# Remodelling an Antibody Interface on Ribosomal Protein L18

## The covered surface

The binder covered a patch of mixed character, in which a helix carrying both basic and acidic side chains lay beside an aromatic, partly basic strand and loop and the chain's C-terminal tail. The target was 50S ribosomal protein L18 from Solanoideae, possibly a single domain of it, and the binder was an antibody Fv. Structures and effects alike were computed with a structure prediction model, whose judgement of the interface underlies every outcome below; nothing was measured.

Target sequence: MVIPPPVRPDRVTKFLKPYVLRMHFTNKYVNAQVVHTPTATVAASASTQEKGLRLAMVESKENTRDVAAAAKIGKLLGERLQAKGVPAISVFFKREQRYHGKVKAVIDSVREAGIELV

Starting design: VH: EVQLVESGGGLVKPGGSLKLSCTASGFKFSRYFMSWVRQTPEKRLEWVAFIANNNDNKYYPDTVKGRFTISRDNAENTLYLQMSSLKSEDTAIYYCARESSRGLDYWGLGTTLTVSS VL: DIQMTQSPSSLSASLGGRVTITCKASQDIANYLAWYQHKPGKGPRLLIHYASKLQPGIPSRFSGSGSGRDYSFSISNLEPEDVATYYCLQHYDYESFGAGTKLELK

Backbone model:
Amino acid sequence: MVIPPPVRPDRVTKFLKPYVLRMHFTNKYVNAQVVHTPTATVAASASTQEKGLRLAMVESKENTRDVAAAAKIGKLLGERLQAKGVPAISVFFKREQRYHGKVKAVIDSVREAGIELV
Amino acid sequence: EVQLVESGGGLVKPGGSLKLSCTASGFKFSRYFMSWVRQTPEKRLEWVAFIANNNDNKYYPDTVKGRFTISRDNAENTLYLQMSSLKSEDTAIYYCARESSRGLDYWGLGTTLTVSS
Amino acid sequence: DIQMTQSPSSLSASLGGRVTITCKASQDIANYLAWYQHKPGKGPRLLIHYASKLQPGIPSRFSGSGSGRDYSFSISNLEPEDVATYYCLQHYDYESFGAGTKLELK
């Protein structure tokens, strides 16, 4: 039995928007990452769980899970995307996520750092 | 010069349906999230629908949920609002508006819906 | 729902004067606060974003300030073209508007 080859047109359209932002929020932290879908690798990420950022925020008495923290994560992620030469991303919204609050703060901050939405 | 032009407003009886359109020019429409906002006869502004840069992510306030459907055609640079089960309190000027980190940064001129017996 | 309480509902002021309009949010909105000018037959025009930042092309006689729940908008050196209704918008959690302030001259 021969495994059929993959369908060519679907493969082409899948790579038109290869960088996908995914966001995860808990009671304790904000995590955002951009996945390069064709290779299933993380192109860039930012999290309030990162030791250096977490310690700096605790020392300055900043909340690690509020909207201001989400905006900082979006800004940092955008800077890291620029450094990797990723000019554009698409957004994956989980079922419970809407364009408001922390979700909005991450997306808006990534855009303000110069990253386009596609 | 960003332009948004709404159309499709008119007079409709209660329970009726109407579809509004908004054509966009002067920017890359497919890169922007969009909303519909209405102004009531009392001059209040009310958000009524949101759509991401695709047709998969849409939000509505409870006042219109189940009755209004926002959609877009990125190839035609056009935003739509399908309204059904219309009520007298839906009477308003309807604006399409561009979502941004700065709020709703560009609005159209509006199109008027009147729902009256 | 975030409620926006805008005051006053109307203002009358002289040419060259100064007016101030306020909006109070029912919760902290993290400066996700915009100010709009609306004239009949036109779409609303964004004047101020992020509480205090002028949009490109908006005269510097328009200004905004505030943080947290309490925000203010001012027009100095009033001109005839400033006759309009002004609205605040929070866009932190969904979108909601103040009830508006109608500005008249004299």

Residues are numbered sequentially along each chain, and H: and L: mark the binder's heavy and light chains. In the starting design, H:Phe33, H:Phe50 and H:Glu99 lay against the target's Tyr99, and H:Asn57 against its Phe93. H:Ser101 met Asp108 and Glu112 on the helix, and H:Arg31 formed a salt bridge with Glu116. The light chain held Lys104 through L:Tyr32 and L:His91, and His100 through L:Asp93. This design was the first incumbent.

## The light chain at His100

The first variant carried one substitution, L:Asp93 to Pro. It ranked far lower than the incumbent. L:Asp93 had hydrogen-bonded to the target's His100, whereas the proline variant gave no dependable placement on the target. Proline has no polar side chain to replace that bond and stiffens the backbone, which probably explains the loss.

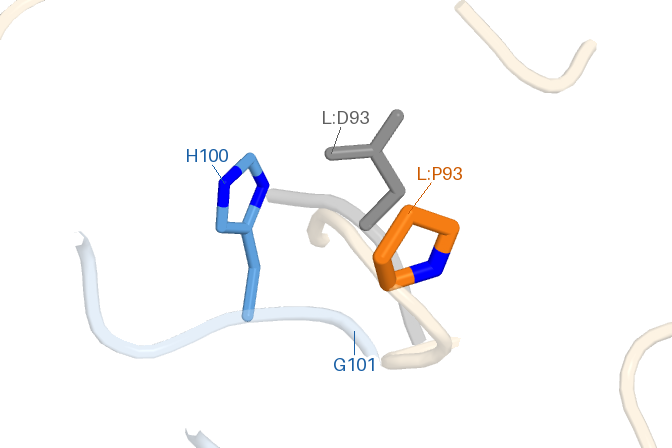
Close-up of L:Asp93 to Pro, laid onto the earlier design's pose, with the old side chain in gray, the new one in orange and the target's His100 and Gly101 in blue. The close-ups each come from a single predicted structure, whose polar contacts are dashed; the text counts only contacts that most of the models share.

## The heavy-chain loops and the helix

The next variant combined H:Phe33 to Val, H:Asn57 to Tyr, H:Glu99 to Tyr and H:Ser101 to Glu. It was a far poorer predicted binder, with no reliable pose from which to read contacts. H:Ser101 had hydrogen-bonded to the target's Glu112, so a glutamate there probably brought like charges together. The other three changes could have contributed equally.

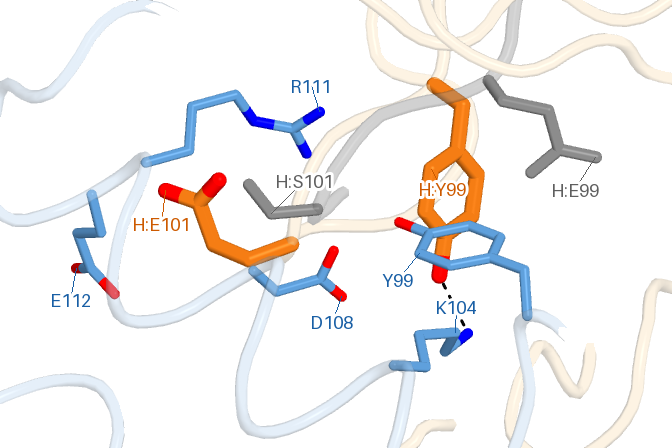
Close-up of H:Ser101 to Glu and H:Glu99 to Tyr, with the target's Tyr99, Lys104, Asp108, Arg111 and Glu112.

Another variant joined H:Asn53 to His, H:Glu99 to Lys, H:Ser101 to Phe and L:Tyr32 to Val. The prediction placed it far behind the incumbent, again without a trustworthy arrangement. Among the contacts at stake were the side-chain hydrogen bond from H:Asn53 to the backbone of the target's Val118 and the contact of L:Tyr32 with Lys104. Valine offers no aromatic ring to that lysine, a possible but unisolated cause.

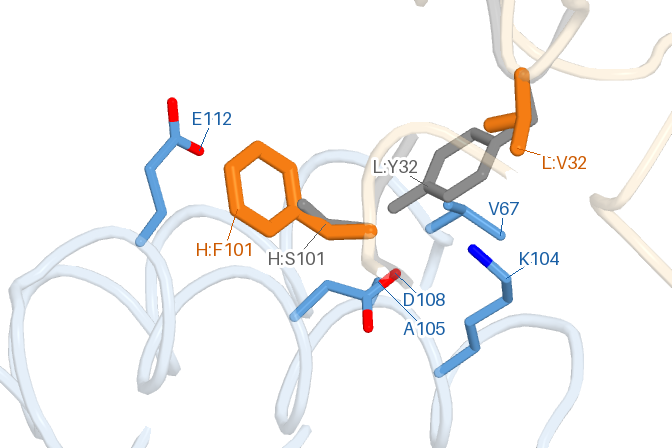
Close-up of H:Ser101 to Phe and L:Tyr32 to Val, with the target's Val67, Lys104, Ala105, Asp108 and Glu112.

H:Tyr32 to Lys, H:Phe33 to Met, H:Ser100 to Met and L:Tyr94 to Pro were then tested together. The combination was predicted to be severely damaging, and its pose could not be trusted. H:Tyr32 had rested on the target's Arg111, where a lysine would probably add repulsion between positive charges. H:Phe33, which had touched Phe93, Tyr99 and Leu117, lost its ring in the same variant, so the fault cannot be assigned.

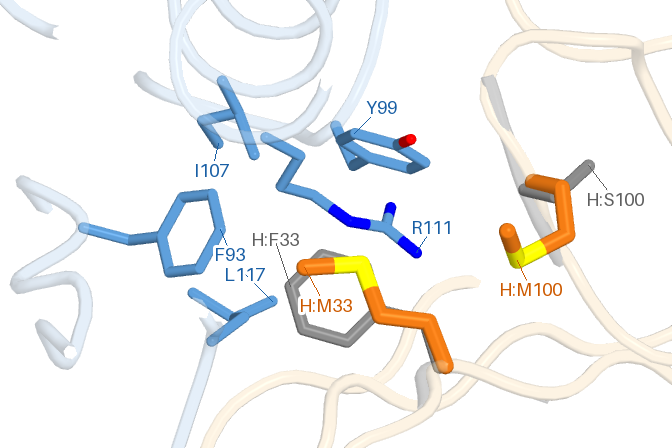
Close-up of H:Phe33 to Met and H:Ser100 to Met, with the target's Phe93, Tyr99, Ile107, Arg111 and Leu117.

## The acidic helix face and Val67

This variant paired H:Ser101 to Tyr with L:Ala30 to Tyr. It was predicted to boost binding by a large margin, and both tyrosines were carried forward in a new incumbent. H:Tyr101 kept its contact with the target's Asp108 and Glu112 but gave up the serine's hydrogen bond to Glu112. L:Tyr30 lay against Val67, which L:Ala30 had hardly reached. Larger aromatic surfaces probably helped, though the pair does not show which mattered more.

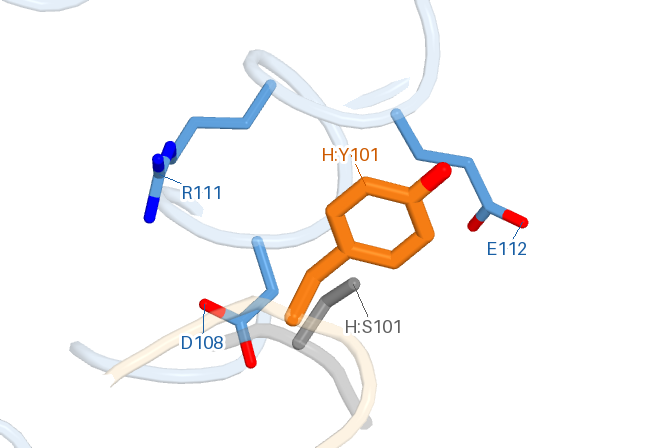
Close-up of H:Ser101 to Tyr, with the target's Asp108, Arg111 and Glu112.

## Around Lys104 and Phe93

H:Asn57 to Gln and L:His91 to Asp came next, and the variant ranked far lower. H:Gln57 still touched the target's Phe93. L:Asp91 exchanged the histidine's hydrogen bonds to Lys104 for a salt bridge, while H:Phe33 lost its contact with Phe93. Opposite charges alone evidently did not rescue the variant, and the contacts do not settle which substitution was responsible.

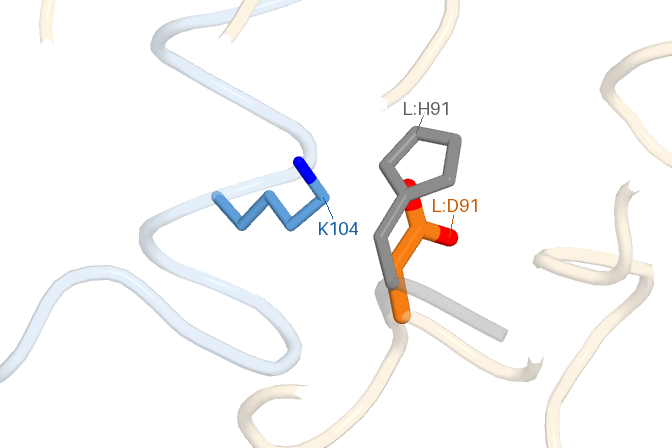
Close-up of L:His91 to Asp, with the target's Lys104.

In the following variant, H:Asn57 to Val stood alone. It was predicted to diminish binding greatly. Valine remained against the target's Phe93, and L:Asp93 even gained contact with His100, so the listed contacts do not account for the drop. Losing the polar amide is a plausible reason.

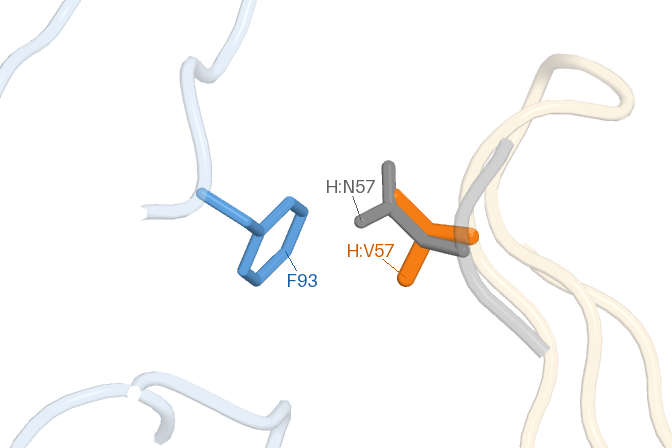
Close-up of H:Asn57 to Val, with the target's Phe93.

A broader variant took H:Asn57 to Gln, H:Tyr101 to Ser, L:Tyr30 to Ser and L:Ser52 to Asp. It came out far behind in the prediction. H:Ser101 regained its hydrogen bond to the target's Glu112, and L:Ser30 still touched Val67. The likeliest inference is that the lost aromatic surface outweighed the recovered bond. L:Asp52 had no steady target contact, as was true of the serine before it.

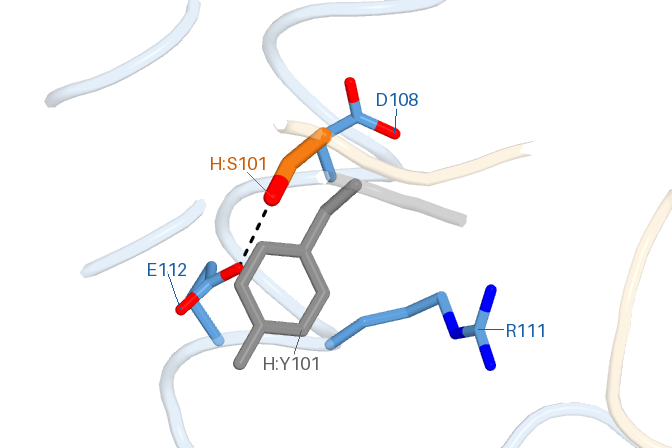
Close-up of H:Tyr101 to Ser, with the target's Asp108, Arg111 and Glu112.

## His100 and Tyr99

L:Asp93 to Asn was tested by itself. It was predicted to be tolerated, with essentially no change, and the incumbent was kept. Asparagine preserved the hydrogen bond to the target's His100, which suggests that polarity mattered here more than negative charge.

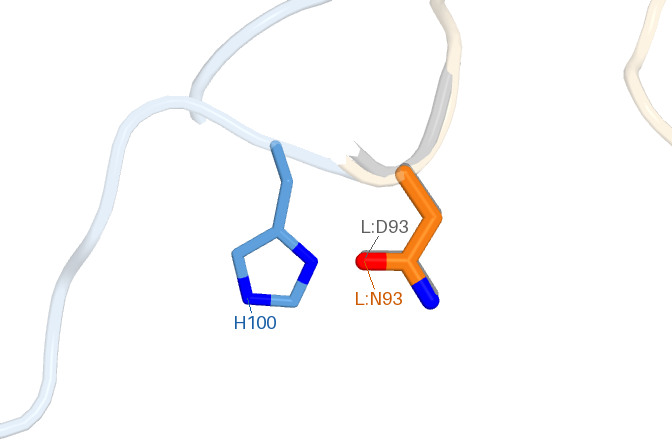
Close-up of L:Asp93 to Asn, with the target's His100.

H:Glu99 to Leu, also made alone, came out ahead in the prediction by a clear margin. H:Leu99 therefore joined the incumbent. The glutamate had made only marginal contact with the target's Tyr99 and Arg111, whereas leucine settled firmly against Tyr99. A nonpolar side chain probably suits that aromatic ring better than a charged one, and the gain came even though H:Phe33 lost its contact with Phe93.

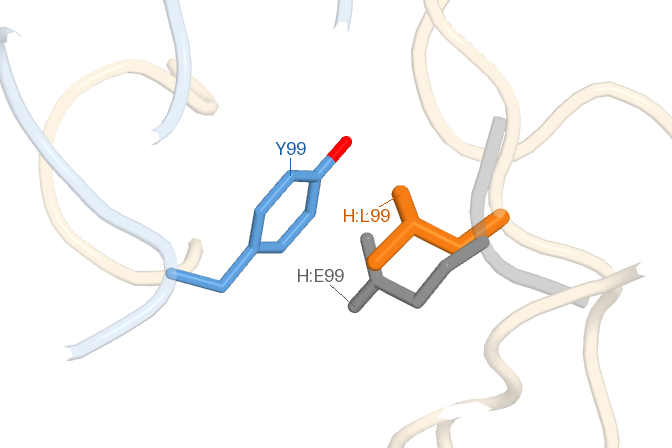
Close-up of H:Glu99 to Leu, with the target's Tyr99.

## The strand edge at Arg98

The next variant held H:Asn53 to Asp, H:Asn57 to Asp, H:Tyr59 to Phe and L:Tyr94 to Asp. It was a far poorer predicted binder and had no dependable pose. H:Tyr59 had lain on the target's Arg98, and L:Tyr94 had made slight contact with Arg98 and His100. Three new negative charges arrived at once, a probable disturbance, but no single one can be blamed.

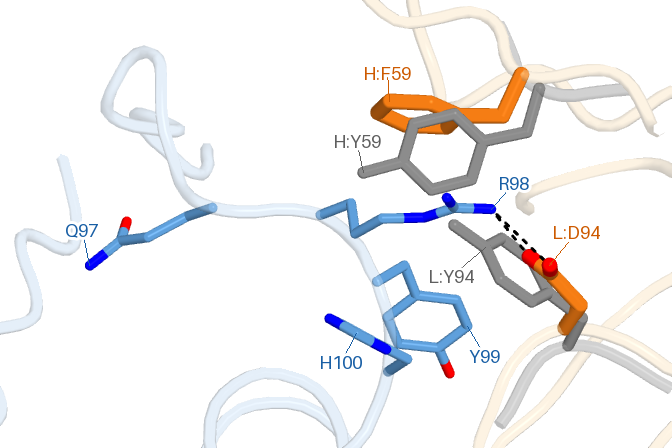
Close-up of H:Tyr59 to Phe and L:Tyr94 to Asp, with the target's Gln97, Arg98, Tyr99 and His100.

H:Asp56 to Glu, H:Tyr59 to Gln, H:Ser100 to Val and L:Tyr30 to Leu formed another variant, which ranked far lower. H:Gln59 still touched the target's Arg98, and L:Leu30 still touched Val67. Elsewhere, L:Lys53 lost a salt bridge with Glu112, and L:Tyr92 lost contact with Gly101. Two aromatic rings had disappeared, which may have contributed.

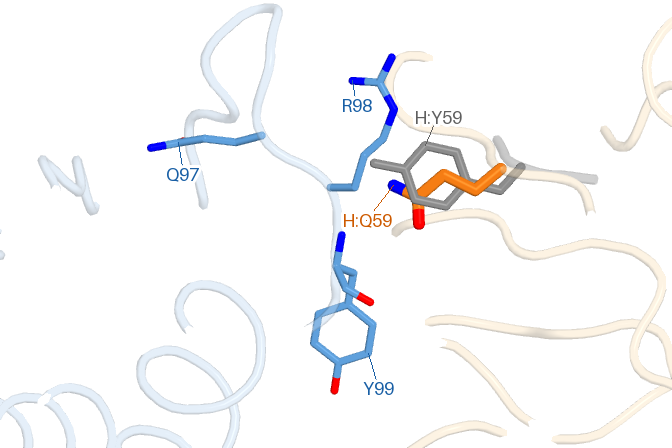
Close-up of H:Tyr59 to Gln, with the target's Gln97, Arg98 and Tyr99.

## From the helix to Gly101

H:Leu99 to Asp, H:Tyr101 to Ser, L:Lys53 to Arg and L:Tyr92 to Phe were then combined. The variant was predicted to be highly damaging. H:Asp99 barely met the target's Tyr99, and L:Arg53 made no steady contact in place of the lysine's salt bridge with Glu112. L:Phe92, by contrast, kept every contact of the tyrosine with Val67 and Gly101. Replacing nonpolar leucine with a charged side chain was a likely contributor.

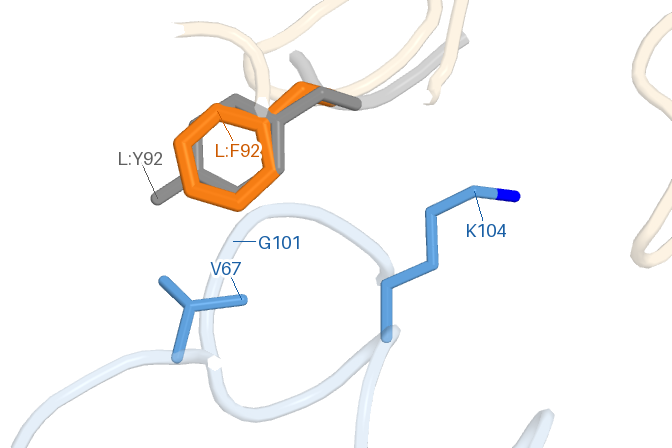
Close-up of L:Tyr92 to Phe, with the target's Val67, Gly101 and Lys104.

A further variant brought together H:Tyr59 to Asn, H:Tyr101 to Ile, L:Tyr30 to Arg and L:Tyr94 to Thr. Its predicted binding was far weaker than the incumbent's. H:Ile101 touched only Asp108, where the tyrosine had also met the target's Arg111 and Glu112, and L:Arg30 left Val67. H:Asn57 gained a hydrogen bond to the backbone of Gln97, but this did not compensate. Smaller side chains probably covered less of the surface.

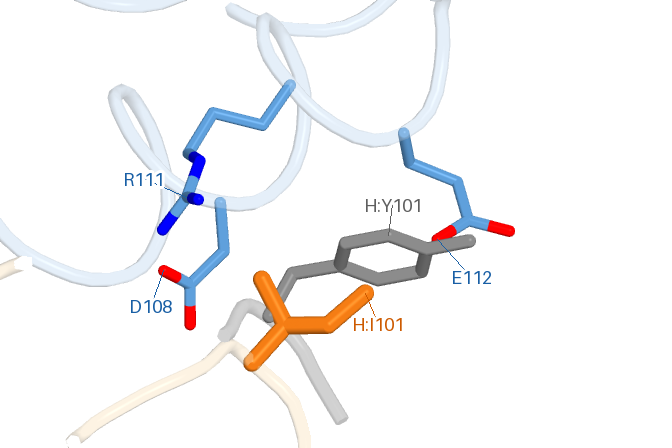
Close-up of H:Tyr101 to Ile, with the target's Asp108, Arg111 and Glu112.

H:Ala52 to Ser, H:Asn57 to Gln, L:Ser52 to Asp and L:Tyr92 to Phe made up the next variant. It was a clearly better predicted binder, and all four substitutions entered the incumbent. H:Gln57 stayed on the target's Phe93, and L:Phe92 retained its contacts with Val67 and Gly101. H:Tyr59 newly touched Tyr99, and L:Tyr94 hydrogen-bonded to Arg98, while L:Lys53 lost its salt bridge with Glu112. Neither H:Ser52 nor L:Asp52 touched the target steadily. The credit must be shared among the four.

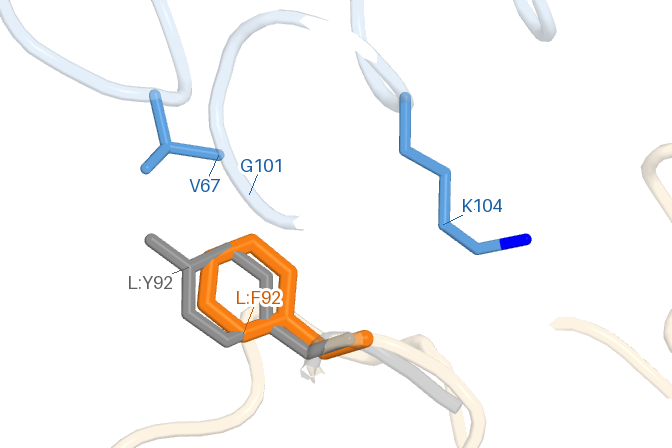
Close-up of L:Tyr92 to Phe, with the target's Val67, Gly101 and Lys104.

## The C-terminal tail and both binder chains

The next variant contained H:Arg31 to Leu, H:Asn53 to Leu, H:Tyr101 to Ile and L:Phe92 to Asn. It ranked far lower, with no trustworthy placement. H:Arg31 had formed a salt bridge with the target's Glu116, and H:Asn53 had hydrogen-bonded to the backbone of Val118. Leucine can do neither, which probably hurt, although the other two changes remain equally open to suspicion.

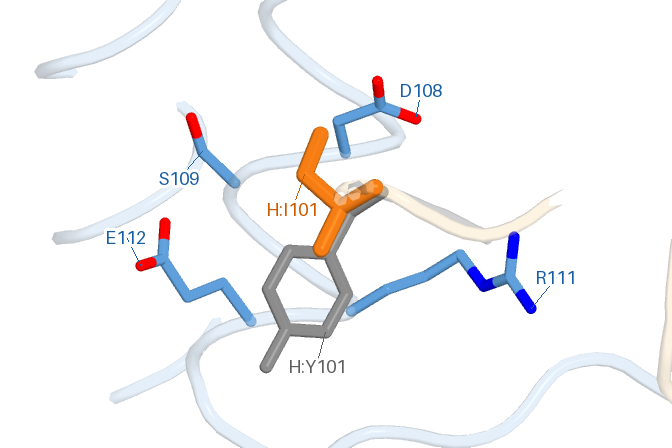
Close-up of H:Tyr101 to Ile, laid onto the earlier design's pose, with the target's Asp108, Ser109, Arg111 and Glu112.

The last incumbent was thus the best design overall, and it ranked far higher than the starting design. It carried H:Ser52, H:Gln57, H:Leu99, H:Tyr101, L:Tyr30, L:Asp52 and L:Phe92.

Final design: VH: EVQLVESGGGLVKPGGSLKLSCTASGFKFSRYFMSWVRQTPEKRLEWVAFISNNNDQKYYPDTVKGRFTISRDNAENTLYLQMSSLKSEDTAIYYCARLSYRGLDYWGLGTTLTVSS VL: DIQMTQSPSSLSASLGGRVTITCKASQDIYNYLAWYQHKPGKGPRLLIHYADKLQPGIPSRFSGSGSGRDYSFSISNLEPEDVATYYCLQHFDYESFGAGTKLELK

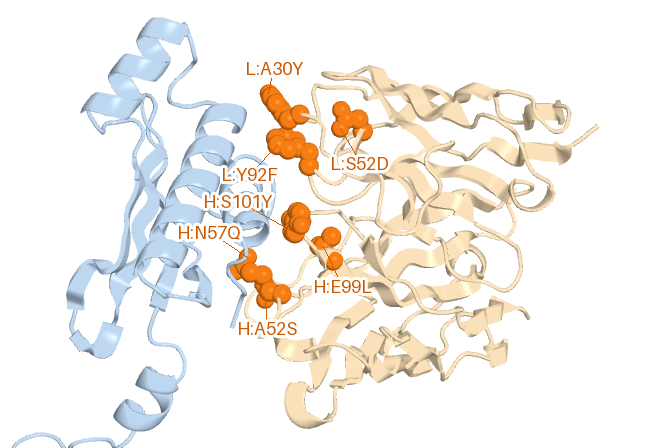
The whole final complex, with the target in pale blue, the binder in pale orange and the side chains that differ from the start as orange spheres.

## What this surface asks of a binder

The predictions favored leucine at H:99, facing the target's Tyr99, and this is the best isolated gain. They also favored tyrosine at H:101 over the acidic helix face and at L:30 beside Val67, although those two arrived together and every replacement was tested in company. At L:93, a polar side chain able to hydrogen-bond to His100 sufficed: aspartate and asparagine were nearly equivalent, while proline alone was strongly disfavored.

At H:57, valine alone was strongly disfavored. Glutamine appeared in both weaker and stronger combinations, so it is compatible with a good design but not proven helpful. Phenylalanine at L:92 has the same standing.

Other positions are best kept, with less certainty: H:Arg31 for Glu116, H:Asn53 for the backbone of Val118, H:Phe33 and H:Tyr59 for the aromatic strand, and L:His91 for Lys104. Their replacements appeared only in combinations that ranked far lower. The predictions therefore advise against stripping away several of these aromatic or polar anchors at once, and against assuming that one new salt bridge or hydrogen bond will repay the loss.